The target was a eukaryotic ABM domain-containing protein with this sequence: MGTGVFVTVTVPADKVEEFLKVMEADVKGSRAEKGCQRFDLLDLGDNKFSFYEVYEDADAMAHHKTLPHYKGWADFKAANMDTVGASQTVVKFATAGPFP

The starting binder was a nanobody, numbered here sequentially along its chain: EVQLVESGGGLVQAGESLRLSCAASGSISNVDFIGWYRQPPGKQREGVAAITDSGTGNYAESVKGRFAISKANAKNTVYLQMNSLRPEDTAVYYCKVTTMFFGYWGQGTQVTVSS

This is the structural model for those sequences.
Amino acid sequence: MGTGVFVTVTVPADKVEEFLKVMEADVKGSRAEKGCQRFDLLDLGDNKFSFYEVYEDADAMAHHKTLPHYKGWADFKAANMDTVGASQTVVKFATAGPFP
Amino acid sequence: EVQLVESGGGLVQAGESLRLSCAASGSISNVDFIGWYRQPPGKQREGVAAITDSGTGNYAESVKGRFAISKANAKNTVYLQMNSLRPEDTAVYYCKVTTMFFGYWGQGTQVTVSS
């Protein structure tokens, strides 16, 4: 049974290019993690983005947070604390059926 | 699930220094970042400084060169060293821990800088 998060952020127009580079690294690195079952970046329009993430368990999610590609995302949020950081919402979930 | 207690606020004269502390009830390792925010009288709360798990500091333009953020993981404490204080630095200062899932706010500490 997978454990997941659905994250949504709004990114200032002048920061979108940097954001996409950071998230490219985060997506690729996350998908290479043994315990990561899903990591998708979604463009919602109007500089709003979501991440759909599923990990096999809580330990896999904790491991994800120790890695350079996640820390790169955390660094970007800290540098943009009043915009990107302030906009972040998170919904935690468990997968309800067959997954993947 | 993390409780935050700020301390070190007070009344000081312009040009003086003050050091704020934010003590966390739990580990501040593996958080996204920890920040200091302030709310000046009659204004919206604004970001002042943030420190990441790697130790990188980020600062608002208005405080660069005067303020320094640091953390002591072994003490679960984050500091804001405020030098060359100005009357416009007068505000309630809040500590916030940002994790992957949540933000946790302290109750705030008043800093008043008289001319």

All structures and binding effects below were predicted rather than measured, and may be mistaken.

The first design changed phenylalanine 101 to leucine and phenylalanine 102 to asparagine, both in CDR3. Swapped into the starting nanobody, the pair boosted predicted binding. Phe101 had packed against the target's Val5, Met61 and Lys92, whereas Leu101 kept only Lys92. Phe102 had grazed that lysine, and Asn102 made no lasting contact. These reduced contacts did not explain the gain, and neither swap could be credited alone. This design became the parent sequence, the basis for further swaps until something outperformed it.

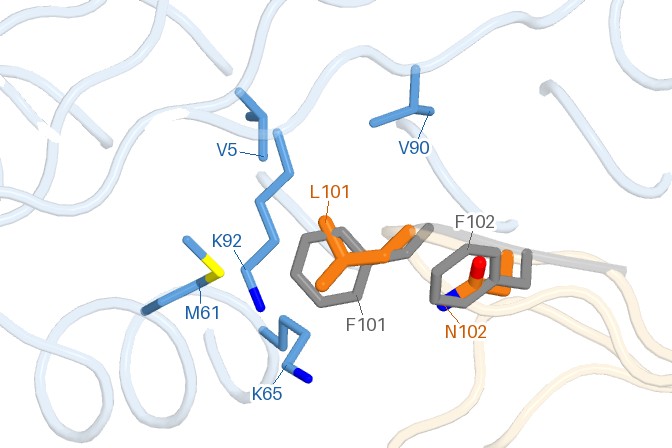
Phenylalanine 101 to leucine and phenylalanine 102 to asparagine near target Val5, Met61 and Lys92, with old side chains gray, new ones orange and target residues blue. Dashes in these pictures mark polar contacts in a single prediction; the text counts only contacts that most of the models share.

The next design combined asparagine 30 to aspartate, alanine 50 to aspartate, aspartate 53 to asparagine and leucine 101 to serine. This form was predicted to grip the target far less tightly, and had no reliable pose. In the parent, Ala50 of CDR2 had rested on the target's Ala78 and Met81, a nonpolar patch probably ill suited to a charge. Asp53 had formed a salt bridge with target Lys71, which neutral asparagine could not reproduce. Either swap might have contributed, and the parent was kept.

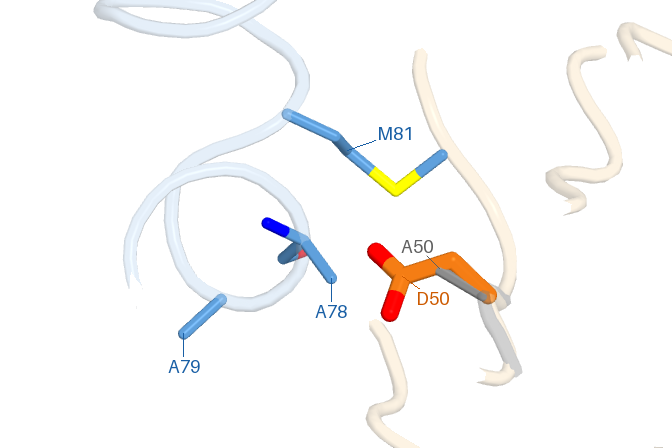
Alanine 50 to aspartate, laid onto the parent's pose, beside target Ala78, Ala79 and Met81.

When asparagine 58 to histidine was introduced into CDR2, predicted binding improved. Asn58 had packed on the target's helical Ala78 and Ala79. His58 preserved that packing and added a hydrogen bond to target Asp75. Its ring probably suited this spot by offering both a flat face for the alanines and a donor for the carboxylate. Although the binder's Asp32 lost its packing on target Lys77, their salt bridge remained. His58 joined the parent sequence.

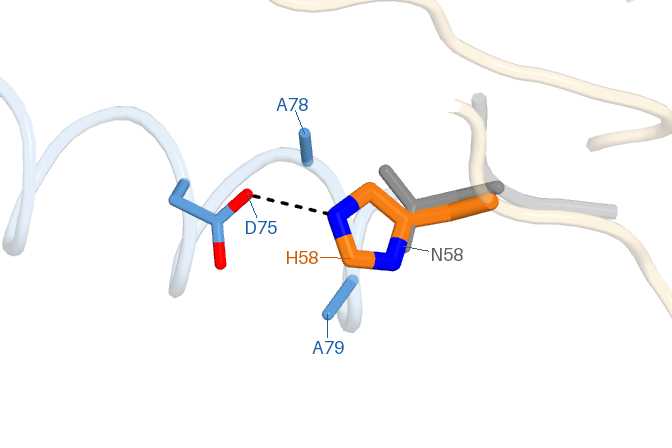
Asparagine 58 to histidine beside target Asp75, Ala78 and Ala79.

Swapped into the parent sequence, methionine 100 to glutamate severely impaired modelled binding. Met100, in CDR3, had packed against the target's Met61, Lys65 and Tyr70. Glu100 stayed against Lys65, formed a salt bridge with it and made a backbone hydrogen bond with target Gln88. However, it lost Met61 and Tyr70 and brought its negative charge close to target Glu53. The new polar bonds apparently could not offset the repulsion and lost packing, so methionine stayed.

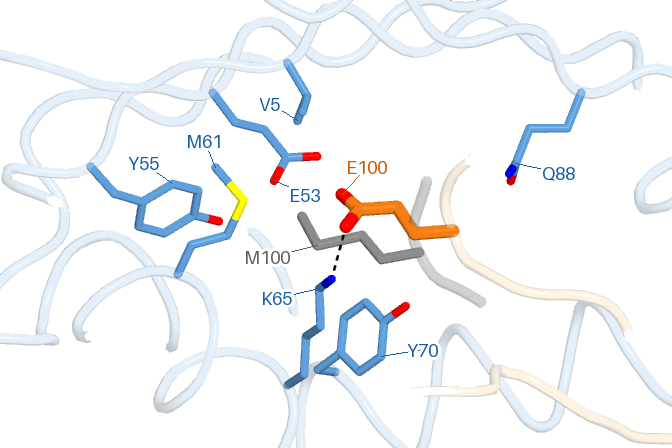
Methionine 100 to glutamate among target Glu53, Met61, Lys65, Tyr70 and Gln88.

Another design carried phenylalanine 33 to glutamine, aspartate 53 to phenylalanine, histidine 58 to glycine and leucine 101 to glycine. Its predicted grip was much weaker, and it could not be placed on the target with confidence. Phe33 of CDR1 had lain against target Lys77, Ala78 and Met81. Replacing that ring, removing the charge that paired with target Lys71 and deleting the side chains at 58 and 101 plausibly took away too much support at once. None of the swaps was retained.

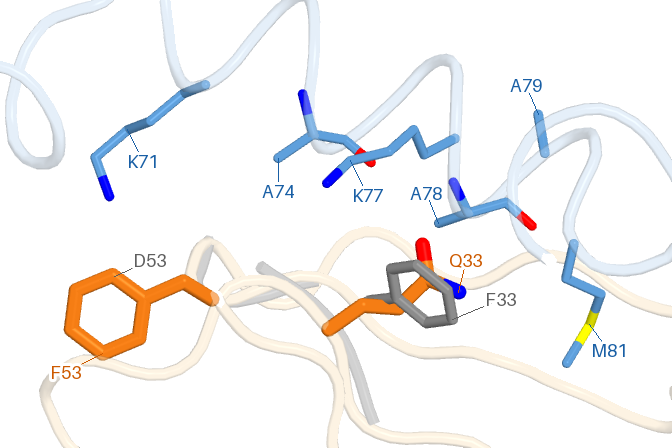
Phenylalanine 33 to glutamine and aspartate 53 to phenylalanine, laid onto the parent's pose, near target Lys71, Lys77, Ala78 and Met81.

When aspartate 53 to tyrosine and histidine 58 to isoleucine were introduced together, computed binding declined steeply and no dependable pose emerged. Tyrosine lacked the charge to pair with target Lys71, and isoleucine's side chain could not hydrogen-bond to target Asp75. The result suggested that CDR2 relied on polar links to this helical surface, without showing which mattered more. The parent was unchanged.

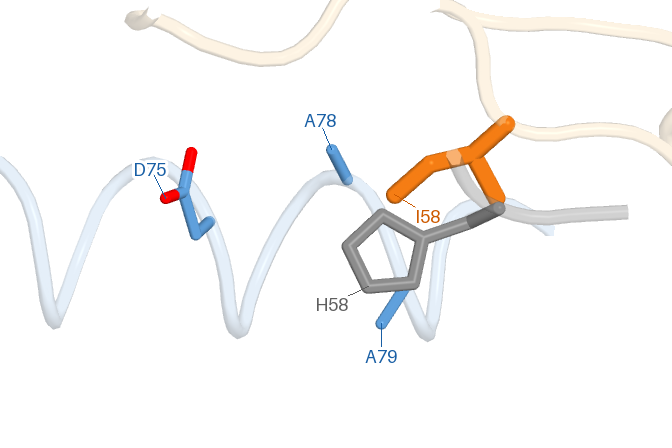
Histidine 58 to isoleucine beside target Asp75, Ala78 and Ala79.

Swapped in alone, leucine 101 to alanine impaired predicted binding. Leu101 had packed against Lys92 on a target strand, while Ala101 only brushed Val90 and Lys92. A lysine's long hydrocarbon stem can serve as a packing surface, and a methyl group was probably too short to use it. The binder's Asp32 regained its packing on target Lys77, but leucine remained the preferred residue.

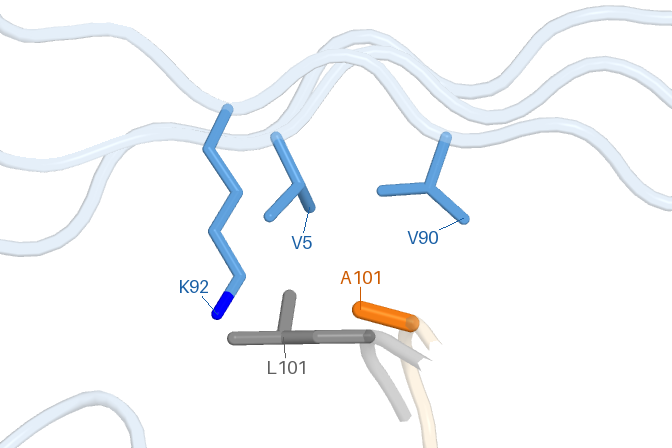
Leucine 101 to alanine near target Val5, Val90 and Lys92.

The form bearing phenylalanine 33 to leucine, threonine 52 to alanine, histidine 58 to arginine and leucine 101 to glycine was expected to hold the target far less tightly. Its position was uncertain, so only the old contacts offered clues. Smaller side chains replaced Phe33 against target Lys77, Ala78 and Met81, Thr52 against target Asp75, and Leu101 against target Lys92. Lost packing was a plausible cause, though arginine's own effect could not be separated. The design was set aside.

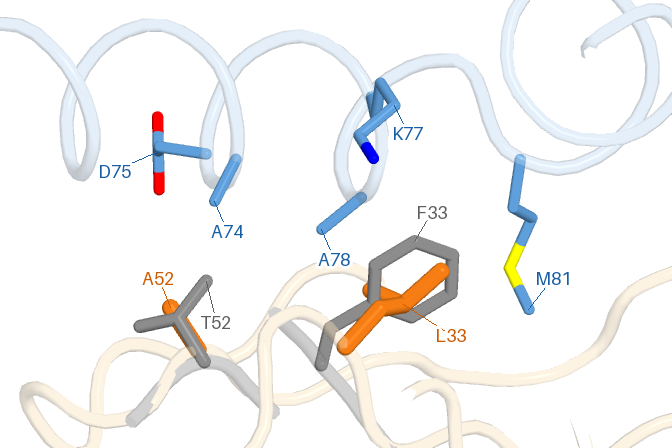
Phenylalanine 33 to leucine and threonine 52 to alanine, laid onto the parent's pose, near target Asp75, Lys77, Ala78 and Met81.

When threonine 56 to serine was introduced into CDR2, predicted binding held about steady. Both residues made only glancing contact with target Asp75, so threonine's extra methyl group seemed to contribute little. Packing between the binder's Asp32 and target Lys77 reappeared here too, with no evident benefit. The parent kept Thr56.

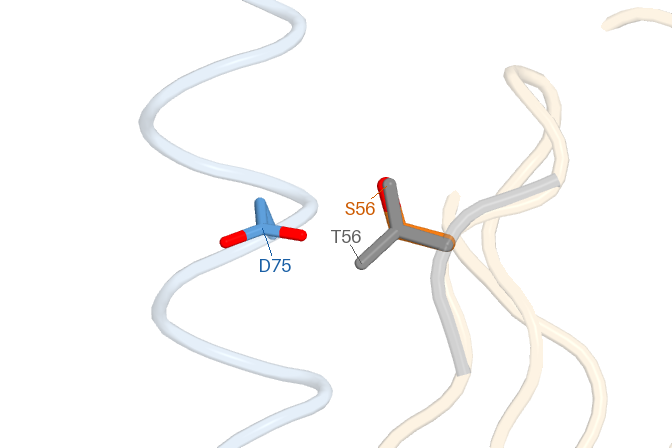
Threonine 56 to serine beside target Asp75.

Swapped in together, aspartate 32 to threonine, phenylalanine 33 to tyrosine, threonine 52 to isoleucine and aspartate 53 to arginine greatly impaired modelled binding and left no credible pose. Asp32 of CDR1 had hydrogen-bonded to target Tyr70, packed on Tyr70 and Ala74, and formed a salt bridge with Lys77. This design removed the acidic partners of both target Lys71 and Lys77, and put a positive charge where Lys71 might repel it. Poor charge matching was a likely contributor, and the parent stood.

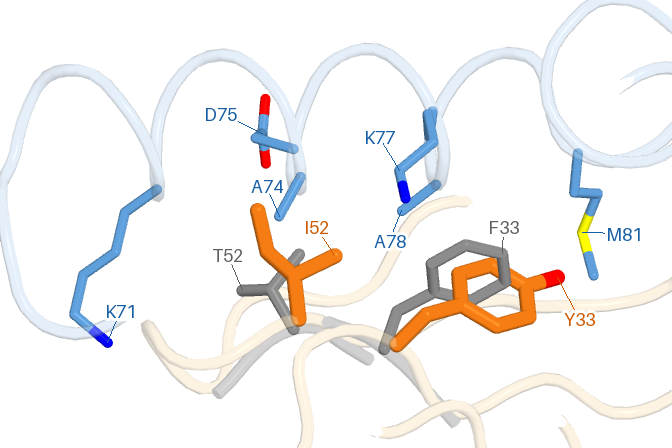
Phenylalanine 33 to tyrosine and threonine 52 to isoleucine, laid onto the parent's pose, near target Asp75, Lys77, Ala78 and Met81.

The methionine 100 to leucine form gripped the target much less tightly in the prediction. Leu100 still packed on target Lys65 and made a backbone hydrogen bond with Gln88, but no longer packed on Met61 or Tyr70. Because leucine is also nonpolar, hydrophobicity alone seemed insufficient here. Methionine's longer, unbranched chain probably fitted where leucine's fork could not, and it was retained.

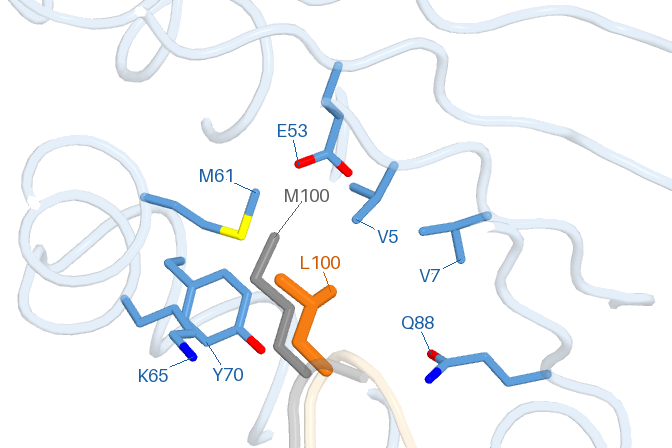
Methionine 100 to leucine among target Met61, Lys65, Tyr70 and Gln88.

When serine 29 to aspartate, valine 31 to leucine, isoleucine 34 to valine and histidine 58 to tyrosine were introduced, predicted binding declined. The three CDR1 positions had no persistent target contact before or after. Tyr58 packed on target Ala78 and Ala79 as histidine had, but lacked the hydrogen bond to Asp75. That loss was the most visible explanation, although indirect effects from CDR1 remained possible. The swaps were not adopted.

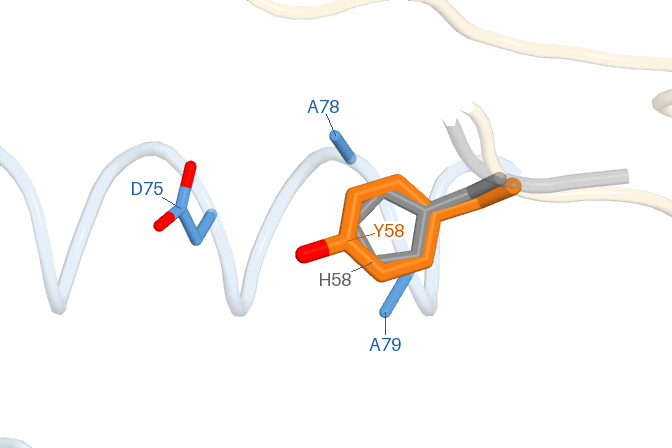
Histidine 58 to tyrosine beside target Asp75, Ala78 and Ala79.

Swapped into the parent sequence, methionine 100 to histidine sharply impaired computed binding. His100 kept the packing on target Lys65 and Tyr70, hydrogen-bonded to Glu53 and made a backbone hydrogen bond with Gln88. The binder's Leu101 also reached target Val5. Yet packing on target Met61 was missing, as it had been with glutamate and leucine, suggesting that this contact or the fit it reflected outweighed the additions. Met100 stayed.

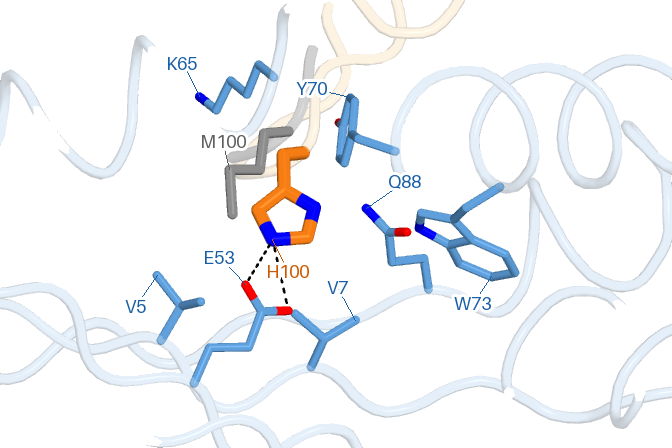
Methionine 100 to histidine among target Glu53, Lys65, Tyr70 and Gln88.

The form with aspartate 32 to leucine and methionine 100 to phenylalanine had a far looser predicted grip and no trustworthy pose. Both original residues had packed on target Tyr70, so the swaps disturbed neighboring parts of the site. Leucine could supply neither the hydrogen bond to that tyrosine nor the salt bridge to target Lys77, and a rigid ring may have fitted poorly in methionine's place. Neither swap was kept.

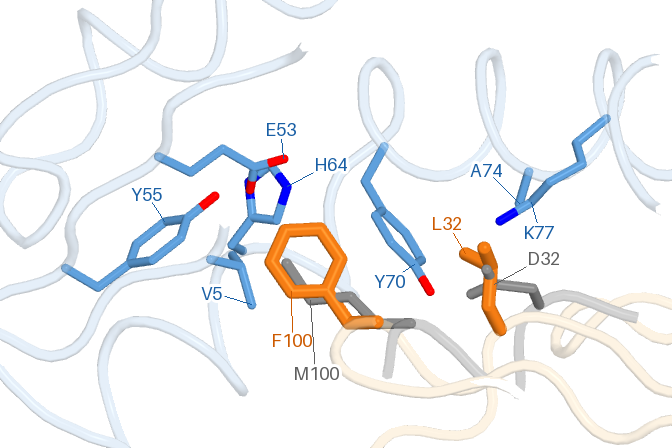
Methionine 100 to phenylalanine and aspartate 32 to leucine near target Glu53, His64, Tyr70, Ala74 and Lys77.

When methionine 100 to isoleucine was introduced, modelled binding fell heavily. In place of firm packing on target Met61, Lys65 and Tyr70, Ile100 only skimmed Val5, Glu53, Lys65, Gln88 and Val90. Contacts in CDR1 shifted too: Asn30 gained a backbone hydrogen bond with target Lys65, and Asp32 packed on target Lys77 instead of Ala74. Branching close to the backbone probably prevented a snug fit, and the parent again kept methionine.

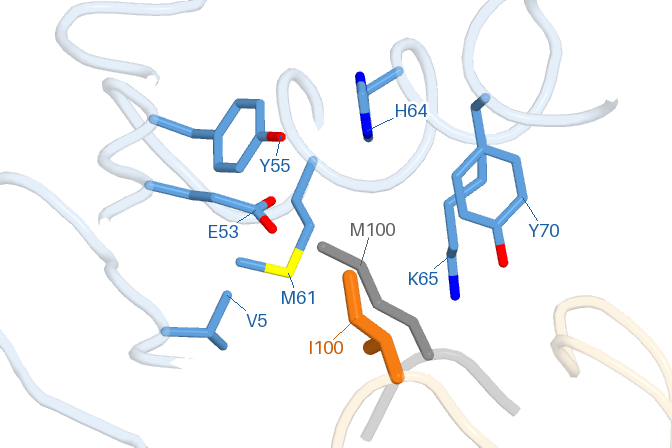
Methionine 100 to isoleucine among target Val5, Glu53, Met61, Lys65 and Tyr70.

Swapped in as a group, isoleucine 28 to leucine, serine 29 to aspartate, isoleucine 34 to valine and glycine 57 to alanine boosted predicted binding. None of these CDR1 and CDR2 positions touched the target consistently before or after, so contacts offered no explanation. An effect on loop shape was possible but unproven. Asp29 and Val34 had also appeared in the weaker Tyr58 design, which hinted that Tyr58 or Leu31 had been the liability there. All four swaps entered the parent sequence.

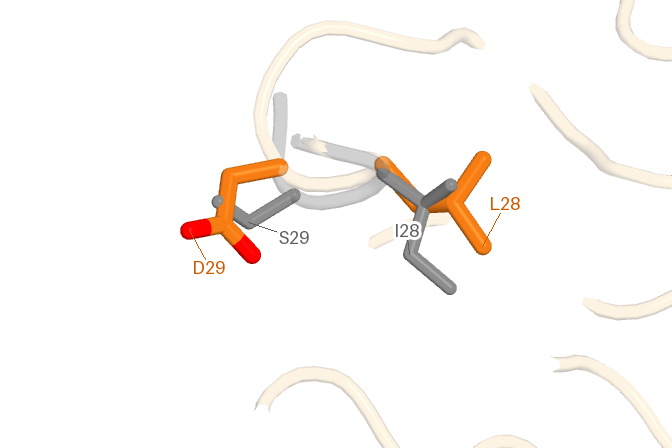
Isoleucine 28 to leucine and serine 29 to aspartate, with no target residue close enough to be drawn.

The alanine 50 to valine form of this new parent was predicted to grip the target less tightly. Val50 packed on target Ala78 and Met81 just as alanine had, but the binder's Phe33 and framework Tyr37 both lost their packing on Met81. Valine's added bulk apparently crowded a residue that its neighbors also needed to reach. Alanine was retained.

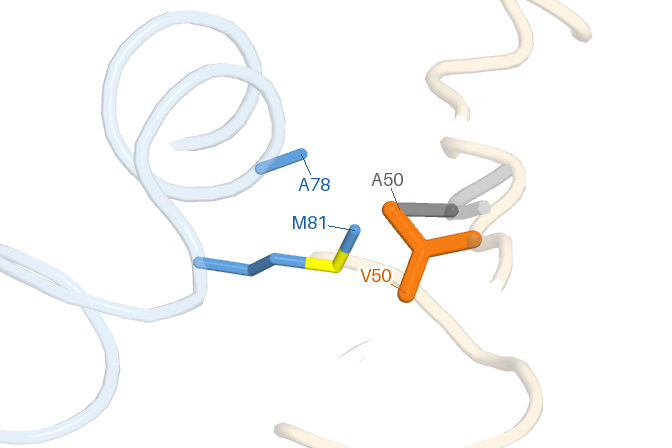
Alanine 50 to valine beside target Ala78 and Met81.

When aspartate 32 to isoleucine, phenylalanine 33 to glutamate, glycine 35 to tryptophan and leucine 101 to phenylalanine were introduced, expected binding dropped drastically and the pose became uncertain. The swaps removed the binder's salt bridge to target Lys77 at position 32 and put a charge in place of the ring lying on target Ala78 and Met81. Gly35 had just grazed Met81, so tryptophan may also have crowded it. No single cause could be isolated, and the parent was kept.

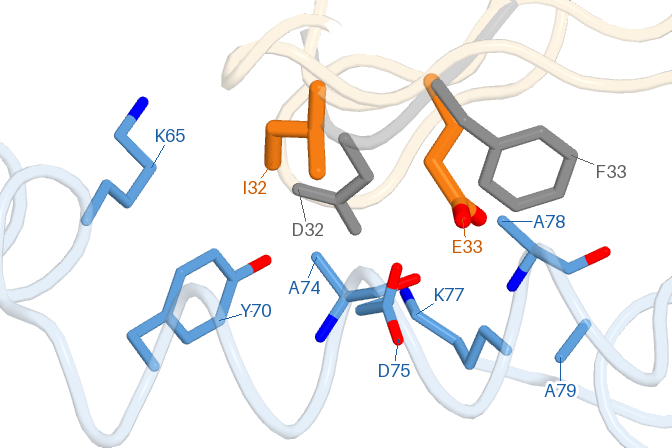
Phenylalanine 33 to glutamate and aspartate 32 to isoleucine, laid onto the parent's pose, near target Tyr70, Ala74, Lys77 and Ala78.

Swapped into the parent sequence, phenylalanine 33 to tyrosine, alanine 50 to asparagine, threonine 98 to aspartate and leucine 101 to tryptophan strongly impaired predicted binding. Asn50 added a hydrogen bond to the backbone of target Ala78, Asp98 formed a salt bridge with target Lys77, and Trp101 spread over target Thr3, Val5, Met61 and Lys92. However, neither Tyr33 nor Tyr37 packed on target Met81, and both Thr52's packing and His58's hydrogen bond at target Asp75 disappeared. The new contacts seemed to come at the cost of more useful ones, and the design was dropped.

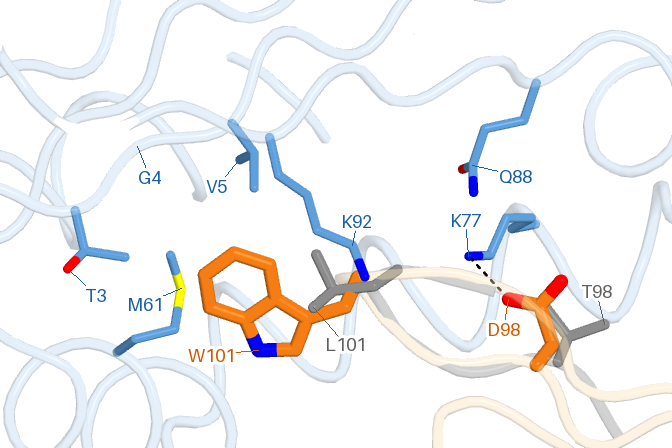
Leucine 101 to tryptophan and threonine 98 to aspartate near target Thr3, Val5, Met61, Lys77 and Lys92.

The best design therefore carried Leu28, Asp29, Val34, Ala57, His58, Leu101 and Asn102. It was predicted to bind far better than the starting nanobody, through a confidently modelled interface.

Its sequence was: EVQLVESGGGLVQAGESLRLSCAASGSLDNVDFVGWYRQPPGKQREGVAAITDSGTAHYAESVKGRFAISKANAKNTVYLQMNSLRPEDTAVYYCKVTTMLNGYWGQGTQVTVSS

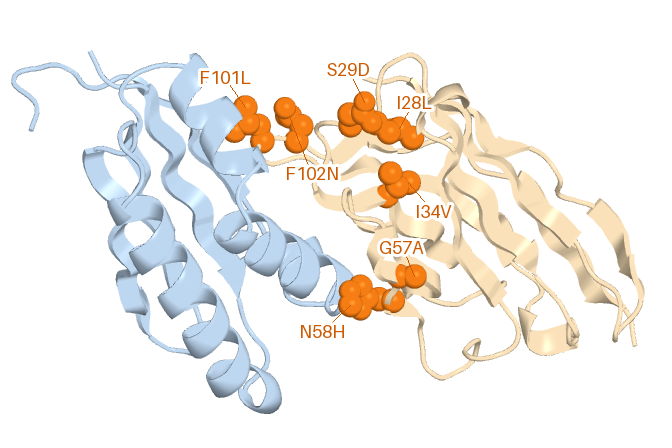
The final complex, with the target pale blue, the binder pale orange and side chains that differ from the start shown as orange spheres.

For this target, the predictions favored methionine at binder position 100, where it packed on target Met61, His64, Lys65 and Tyr70 in the final complex. Charged, branched and ring-shaped replacements all fared much worse. Beside it, leucine suited position 101 better than alanine for packing on target Lys92. Around target Ala78 and Met81, the favored arrangement was a small Ala50 that left room for nonpolar packing by Phe33 and Tyr37, with the Gly47 backbone hydrogen-bonded to target Asp82.

On the target's helical surface, the favored designs had histidine at binder position 58 to bond with Asp75 while covering Ala78 and Ala79, and Thr52 packed on Asp75. They also kept acidic side chains at 32 and 53, facing target Lys77 and Lys71. Every design that replaced either aspartate lost its reliable pose, although neither was swapped alone. Overall, the predictions argued against adding bulk near target Met81, placing negative charge beside target Glu53, and trading well-fitted packing for extra polar bonds.